The target is large ribosomal subunit protein bL17 from Syntrophomonas wolfei subsp. wolfei: MSYRRLGLRSDHRRSVLRNSVTSLLKEEKISTTETRAKEIKRLTEKMITLGKRGDLHARRQAAAYIMSDEVVQKLFSDIAARYEERNGGYTRLVKTGYRKGDGAPMVMIELVE

The starting binder is a 119-residue nanobody: EVQLVESGGGLVQAGGSLRLFCAASGFTYDPIYWAWLRQAPGKRREWVALINGNGKTRYAKSVKDRFTISRDNAKNTVSLQMNSLKPEDTAIYFCAKMDYDGDTAKRSWGQGTQVTVSS

Modelled complex:
Amino acid sequence: MSYRRLGLRSDHRRSVLRNSVTSLLKEEKISTTETRAKEIKRLTEKMITLGKRGDLHARRQAAAYIMSDEVVQKLFSDIAARYEERNGGYTRLVKTGYRKGDGAPMVMIELVE
Amino acid sequence: EVQLVESGGGLVQAGGSLRLFCAASGFTYDPIYWAWLRQAPGKRREWVALINGNGKTRYAKSVKDRFTISRDNAKNTVSLQMNSLKPEDTAIYFCAKMDYDGDTAKRSWGQGTQVTVSS
């Protein structure tokens, strides 16, 4: 039954999360569903922690996940520097309403000032 | 080993200007960024401005459009032009530098320079 654990739904979900984390680091804010937002927040803060380490091993780990070399560069030479003196809490969620059609709760994720 | 020395601090009246300098001495590695941070009395140290290896700059919201970070690679210095100073800008200002040294990242700090803005 190991083949069923490699289903296409898992790959699609992984791709959506990677795109969202990459976009959040690039644009510094994105809109998404509330359920996705929690995971995107966790993963983005993990990436920022790698940026604060700053070494080449951390950069390789971040580059394996982030889908843009430009965004990896921004993470390590810009975003991480802003959070030098902060331990966690690099993102926040702001409720923005409900999506038309299915009524899904929507949020904006943004990098904290 | 890189050593950072800040200068240019002092007492200034509100609305005035000051220019801080930070000089790096010693071996220069592959640069990641320079930053200015500050620590007001009774508060934690906060970042103020950065300039990265390709010259891109960022500023904290509280100082944007009033402060300008600049770099002189030939002199191995960074400066912070501070305009329209407010009493809230009173703090010790620290220079920081992040470089690659081979596979590791090296972080260097200066000892700080006092800026006091009187009303």

The site combines helices and loops. In the starting complex, the binder's CDR1 and CDR2 loops meet a target helix carrying Ser77, Asp78 and Ala81, while CDR3 reaches the target's Lys52 to Leu56 stretch. The framework lies against target Arg82, Glu84 and Glu85. Numbering runs sequentially along each chain, not by an antibody scheme. All structures and binding effects here come from computation, not measurement.

How do T28I and M98R together affect the starting binder?

Result: The pair probably outperforms it, and both edits carry forward. In CDR3, Met98 only grazes the target, whereas Arg98 hydrogen-bonds to the backbone of target Lys52 and Arg53. Arginine is a good donor for backbone carbonyls, and CDR1 position 28 makes no steady contact either way. That suggests M98R matters more, though neither edit is tested alone.

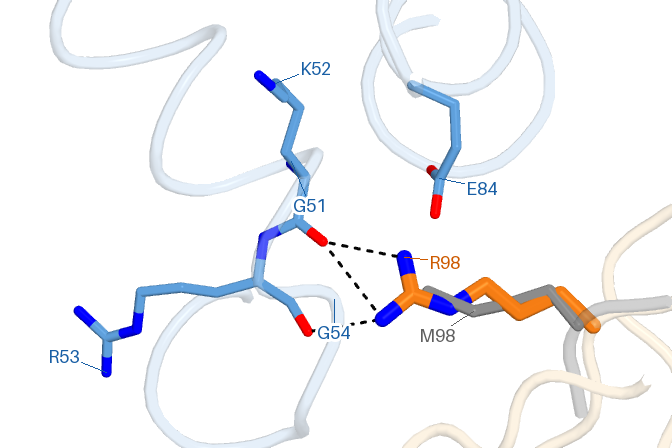
M98R beside target Gly51 to Gly54 and Glu84, with the old side chain gray, the new one orange and the target's residues blue. Each close-up shows one of several predicted models, with close polar atoms joined by dashes; a bond that most other predictions lack is treated as absent in the text.

Suppose R58Q and R107Y are introduced next. What happens to binding?

Result: It probably weakens, so neither stays. In CDR2, Gln58 trades arginine's salt bridge with target Glu28 for a hydrogen bond to Asp78. In CDR3, Tyr107 still rests on target Glu84 but loses the salt bridge to it and the bond to the Lys52 backbone. Target Glu84 also gains a bridge to binder Arg98 and loses its bond to binder Tyr33. Either lost charge could be responsible.

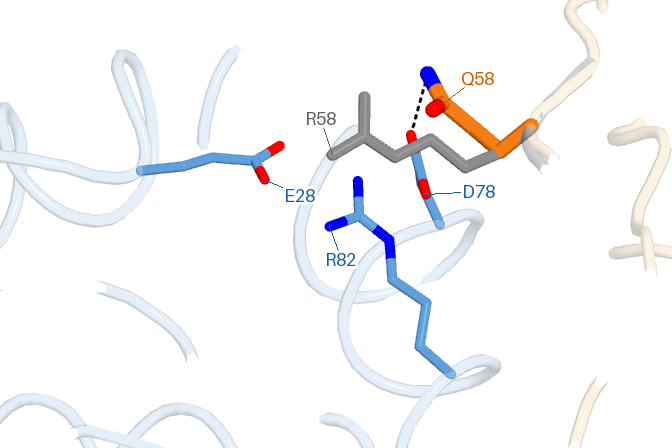
R58Q with target Glu28, Asp78 and Arg82.

What is the net effect of R58Y alone?

Result: A large predicted loss. Tyr58 lies against target Asp78, giving up the Glu28 salt bridge and the contact with Arg82. The binder keeps Arg58, whose bridge seems to outweigh any repulsion from the target's nearby arginine.

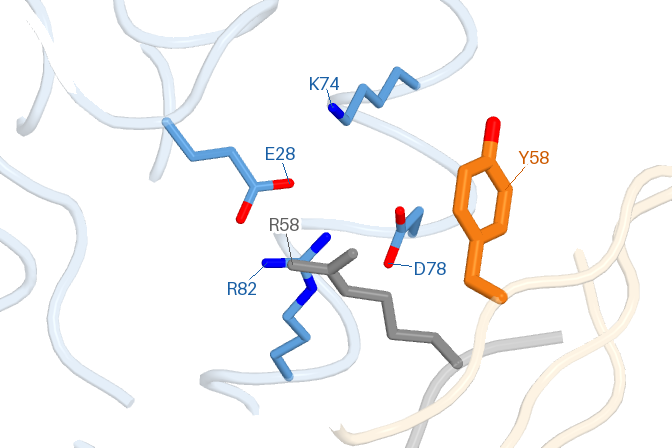
R58Y with target Glu28, Lys74, Asp78 and Arg82.

What happens if we go with Y100V?

Result: Modelled binding gets weaker, so Tyr100 stays. This CDR3 tyrosine touches target Leu56 and hydrogen-bonds to Arg59 and the Gly54 backbone. Valine, short and without a hydroxyl, keeps no lasting hold on the target. A salt bridge gained between binder Arg58 and target Asp78 apparently cannot compensate.

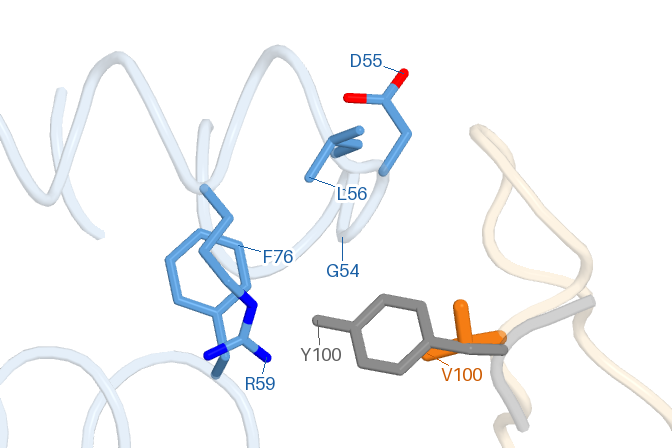
Y100V with target Gly54, Leu56 and Arg59.

Does the variant with N52T and A105T show enhanced affinity?

Result: No, predicted affinity falls sharply, and both are dropped. Asn52 in CDR2 hydrogen-bonds to target Ser77, and Ala105 in CDR3 sits against target Gly54. The variant cannot be placed reliably, so its contacts are unknown. Branched threonine may fit poorly at either spot.

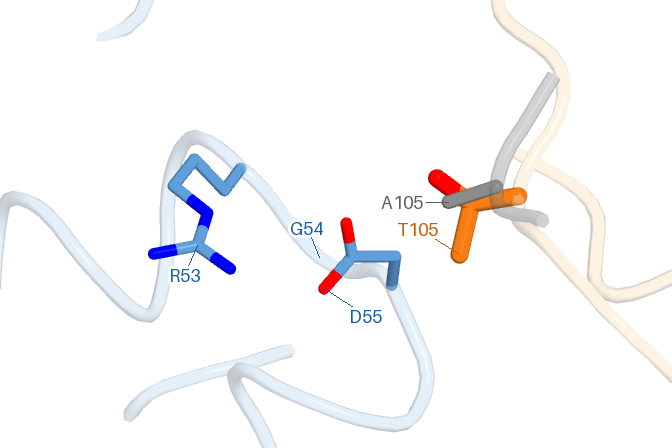
A105T with target Arg53, Gly54 and Asp55.

What is the predicted effect of Y33W?

Result: Positive. In CDR1, Tyr33 rests on target Ser77 and Ala81 and hydrogen-bonds to Glu84. Trp33 gives up that bond but lies across all three residues, suggesting that a broad ring is worth more here than a hydroxyl. It joins the best design so far.

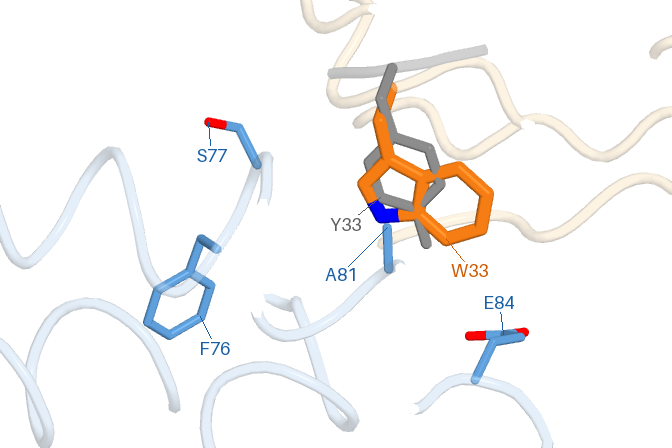
Y33W with target Phe76, Ser77, Ala81 and Glu84.

How does R98W compare with the best design so far?

Result: It probably underperforms by a wide margin, so Arg98 stays. No dependable model of the complex emerges. A bulky, rigid ring plausibly cannot reproduce arginine's bonds to the backbone of target Lys52 and Arg53.

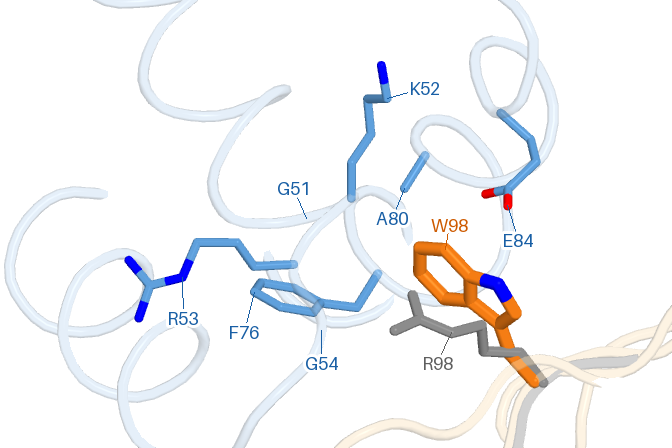
R98W with target Gly51 to Gly54, Phe76, Ala80 and Glu84.

Suppose the binder takes W33L. How does binding respond?

Result: It likely weakens a great deal, and Trp33 is kept. The variant has no convincing placement on the target. Leucine is hydrophobic too, but may be too small to span target Ser77, Ala81 and Glu84.

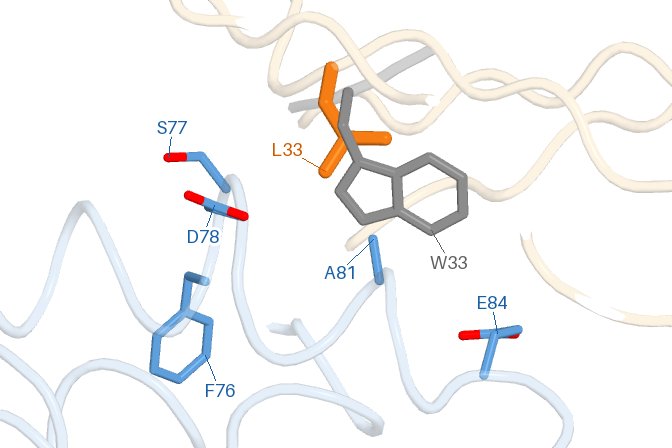
W33L with target Ser77, Ala81 and Glu84.

What does D103W do to binding overall?

Result: A net loss is predicted, so Asp103 stays. Both residues at this CDR3 position touch target Leu56 and form a backbone-to-backbone hydrogen bond with it. Binder Tyr100 even gains contact with target Arg59, so the contacts do not explain the loss.

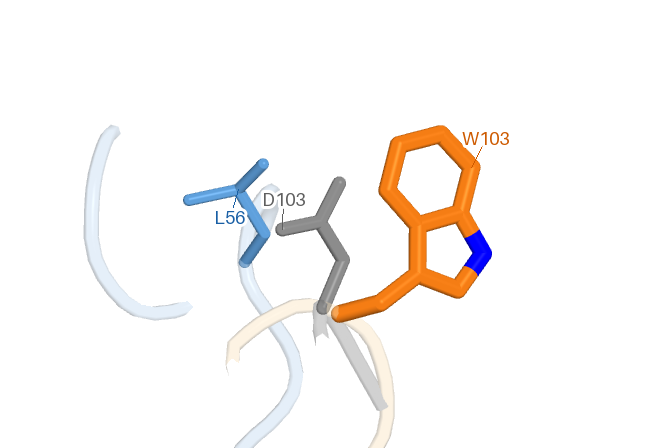
D103W with target Leu56.

What if we go with G102L and D103K?

Result: Computed binding gets weaker, and neither is kept. In CDR3, Gly102 does not consistently reach the target, and Leu102 only brushes target Leu56. Lys103 skims target Asp55 and Leu56 without the backbone bond. Binder Arg107 loses its bond to target Lys52, though binder Arg98 gains a bridge to target Glu84. The loop may have shifted, through either edit or both.

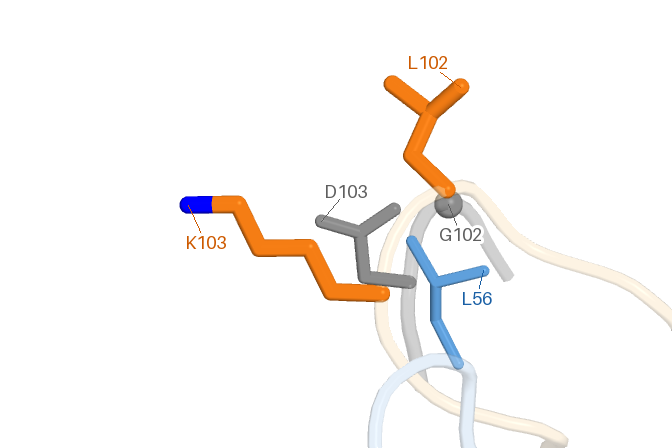
G102L and D103K with target Leu56.

Does combining R58Y and D103I enhance affinity?

Result: No, predicted affinity is greatly diminished, and both are discarded. Tyr58 hydrogen-bonds to target Asp78 but forfeits the Glu28 bridge. Ile103 keeps the backbone bond to target Leu56 without the packing. Binder Leu50, Asn52 and Trp109 also lose interactions with target Asp78, Ser77 and Glu85, respectively. R58Y alone fares very poorly, so D103I's share is unclear.

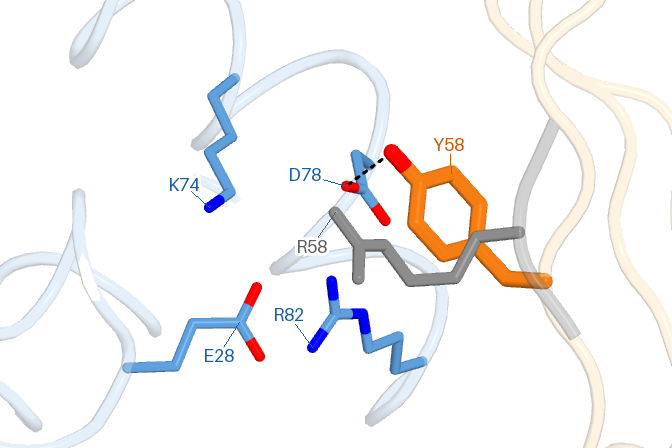
R58Y with target Glu28, Lys74, Asp78 and Arg82.

What is the expected effect of R58K with D103Y?

Result: Negative. Lys58 preserves the bridge to target Glu28, and Tyr103 preserves the contacts with target Leu56. Arginine's packing against target Asp78 disappears, which may matter, but this round cannot separate the edits. Neither carries forward.

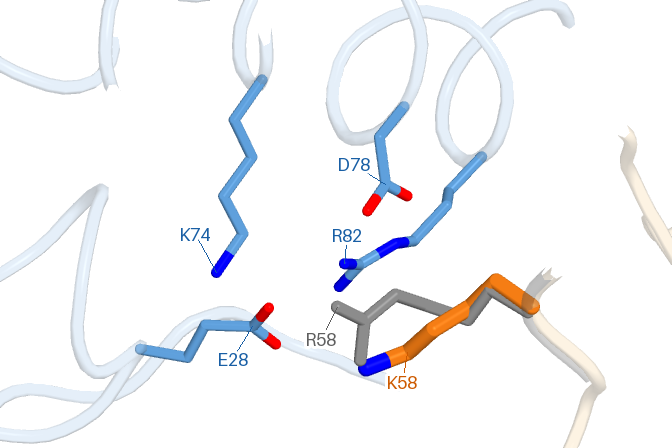
R58K with target Glu28, Lys74, Asp78 and Arg82.

How does L50N fare against the best design so far?

Result: It probably outperforms it, and Asn50 is adopted. In CDR2, Leu50 presses a nonpolar side chain against target Asp78. Asn50 hydrogen-bonds to that aspartate and touches target Ala81. An amide of similar size seems a better neighbour for the charged group.

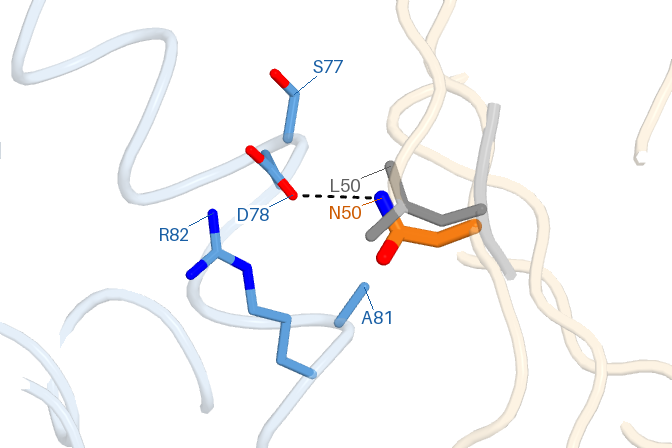
L50N with target Ser77, Asp78, Ala81 and Arg82.

Suppose D30N is introduced. What happens to binding?

Result: Probably little change, so Asp30 stays. Neither residue at this CDR1 position steadily touches the target, which may be why the charge matters little.

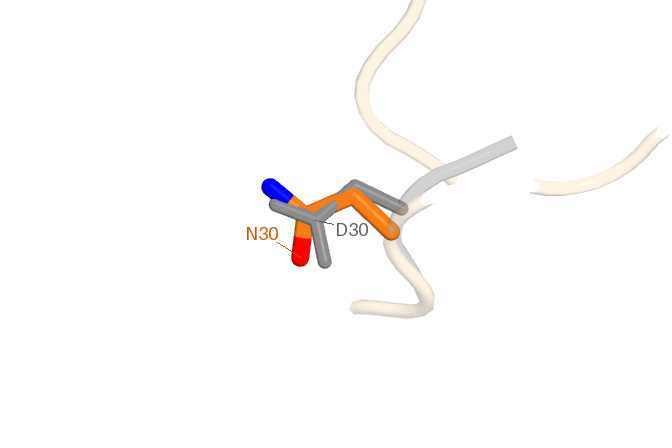
D30N, with no target residue close enough to draw.

What is the net effect of P31L?

Result: No net effect is predicted, and Pro31 stays. This CDR1 position also lacks lasting contact before and after, so leucine apparently finds nothing to bury itself against.

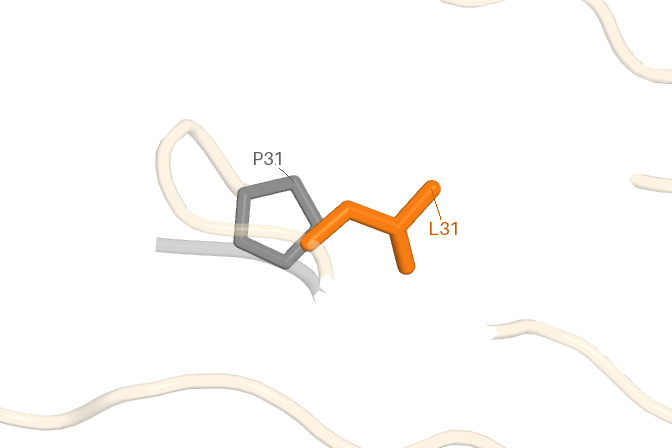
P31L, with no target residue near enough to show.

What happens to binding if we go with W33Q?

Result: Modelled binding gets much weaker, so Trp33 stays. Tryptophan covers target Ser77, Ala81 and Glu84, while the glutamine variant yields no trustworthy arrangement from which to read contacts. Polar glutamine and nonpolar leucine both fare very poorly here, which suggests that the position depends on a broad aromatic surface.

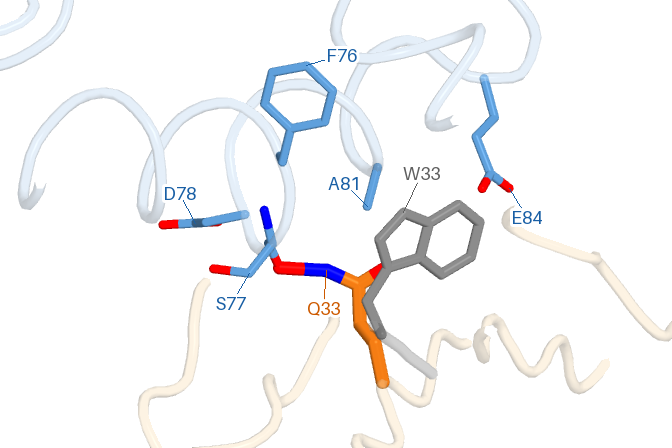
W33Q with target Ser77, Ala81 and Glu84.

Does the T104H variant show enhanced affinity over the best design so far?

Result: No, predicted affinity is comparable, and Thr104 stays. Threonine and histidine both merely graze target Asp55, suggesting that this CDR3 position is peripheral.

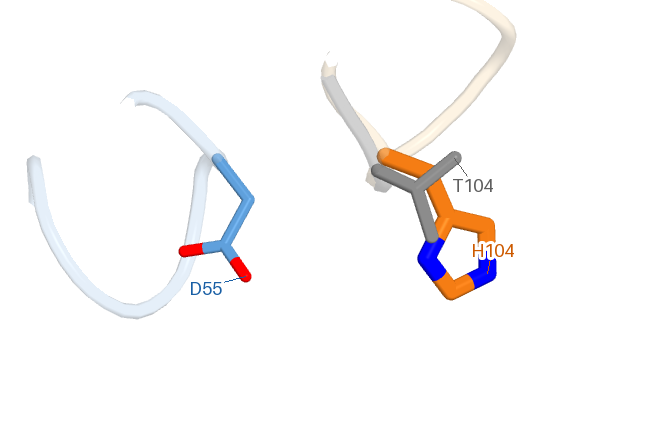
T104H with target Asp55.

The best design overall carries T28I, Y33W, L50N and M98R. Its interface is modelled with confidence, and it is predicted to bind far better than the start.

Its sequence is: EVQLVESGGGLVQAGGSLRLFCAASGFIYDPIWWAWLRQAPGKRREWVANINGNGKTRYAKSVKDRFTISRDNAKNTVSLQMNSLKPEDTAIYFCAKRDYDGDTAKRSWGQGTQVTVSS

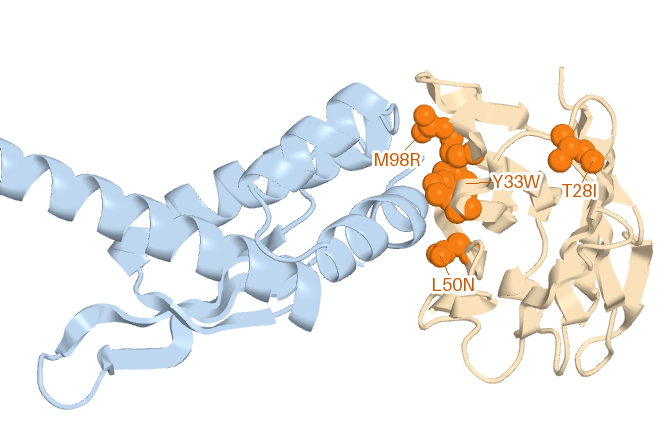
The whole final complex, with the target pale blue, the binder pale orange and the side chains changed by T28I, Y33W, L50N and M98R as orange spheres.

So what does this target want from a binder? Along the target helix bearing Ser77, Asp78 and Ala81, the predictions favor a broad aromatic ring at binder position 33, with tryptophan ahead of tyrosine, and small amides nearby: Asn50 for target Asp78 and Asn52 for target Ser77. They also favor arginine at binder position 58, within reach of target Glu28. Every variant that replaces it does worse, though only tyrosine is tested alone.

In CDR3, the favored side chains are long hydrogen-bond donors. Arg98 reaches the backbone of target Lys52 and Arg53, Tyr100 reaches target Arg59, and Arg107 links target Lys52 and Glu84. Binder Asp103 and Ala105 sit against target Leu56 and Gly54, while the unedited framework covers target Arg82, Glu84 and Glu85. The evidence for binder positions 52, 105 and 107 comes only from paired edits, so it is less certain.

The predictions argue against leucine or glutamine at binder position 33, valine at 100, and bulky rings at 58, 98 or 103. They also show little to gain from the edits tried at binder positions 30, 31 and 104, where side chains scarcely meet the target.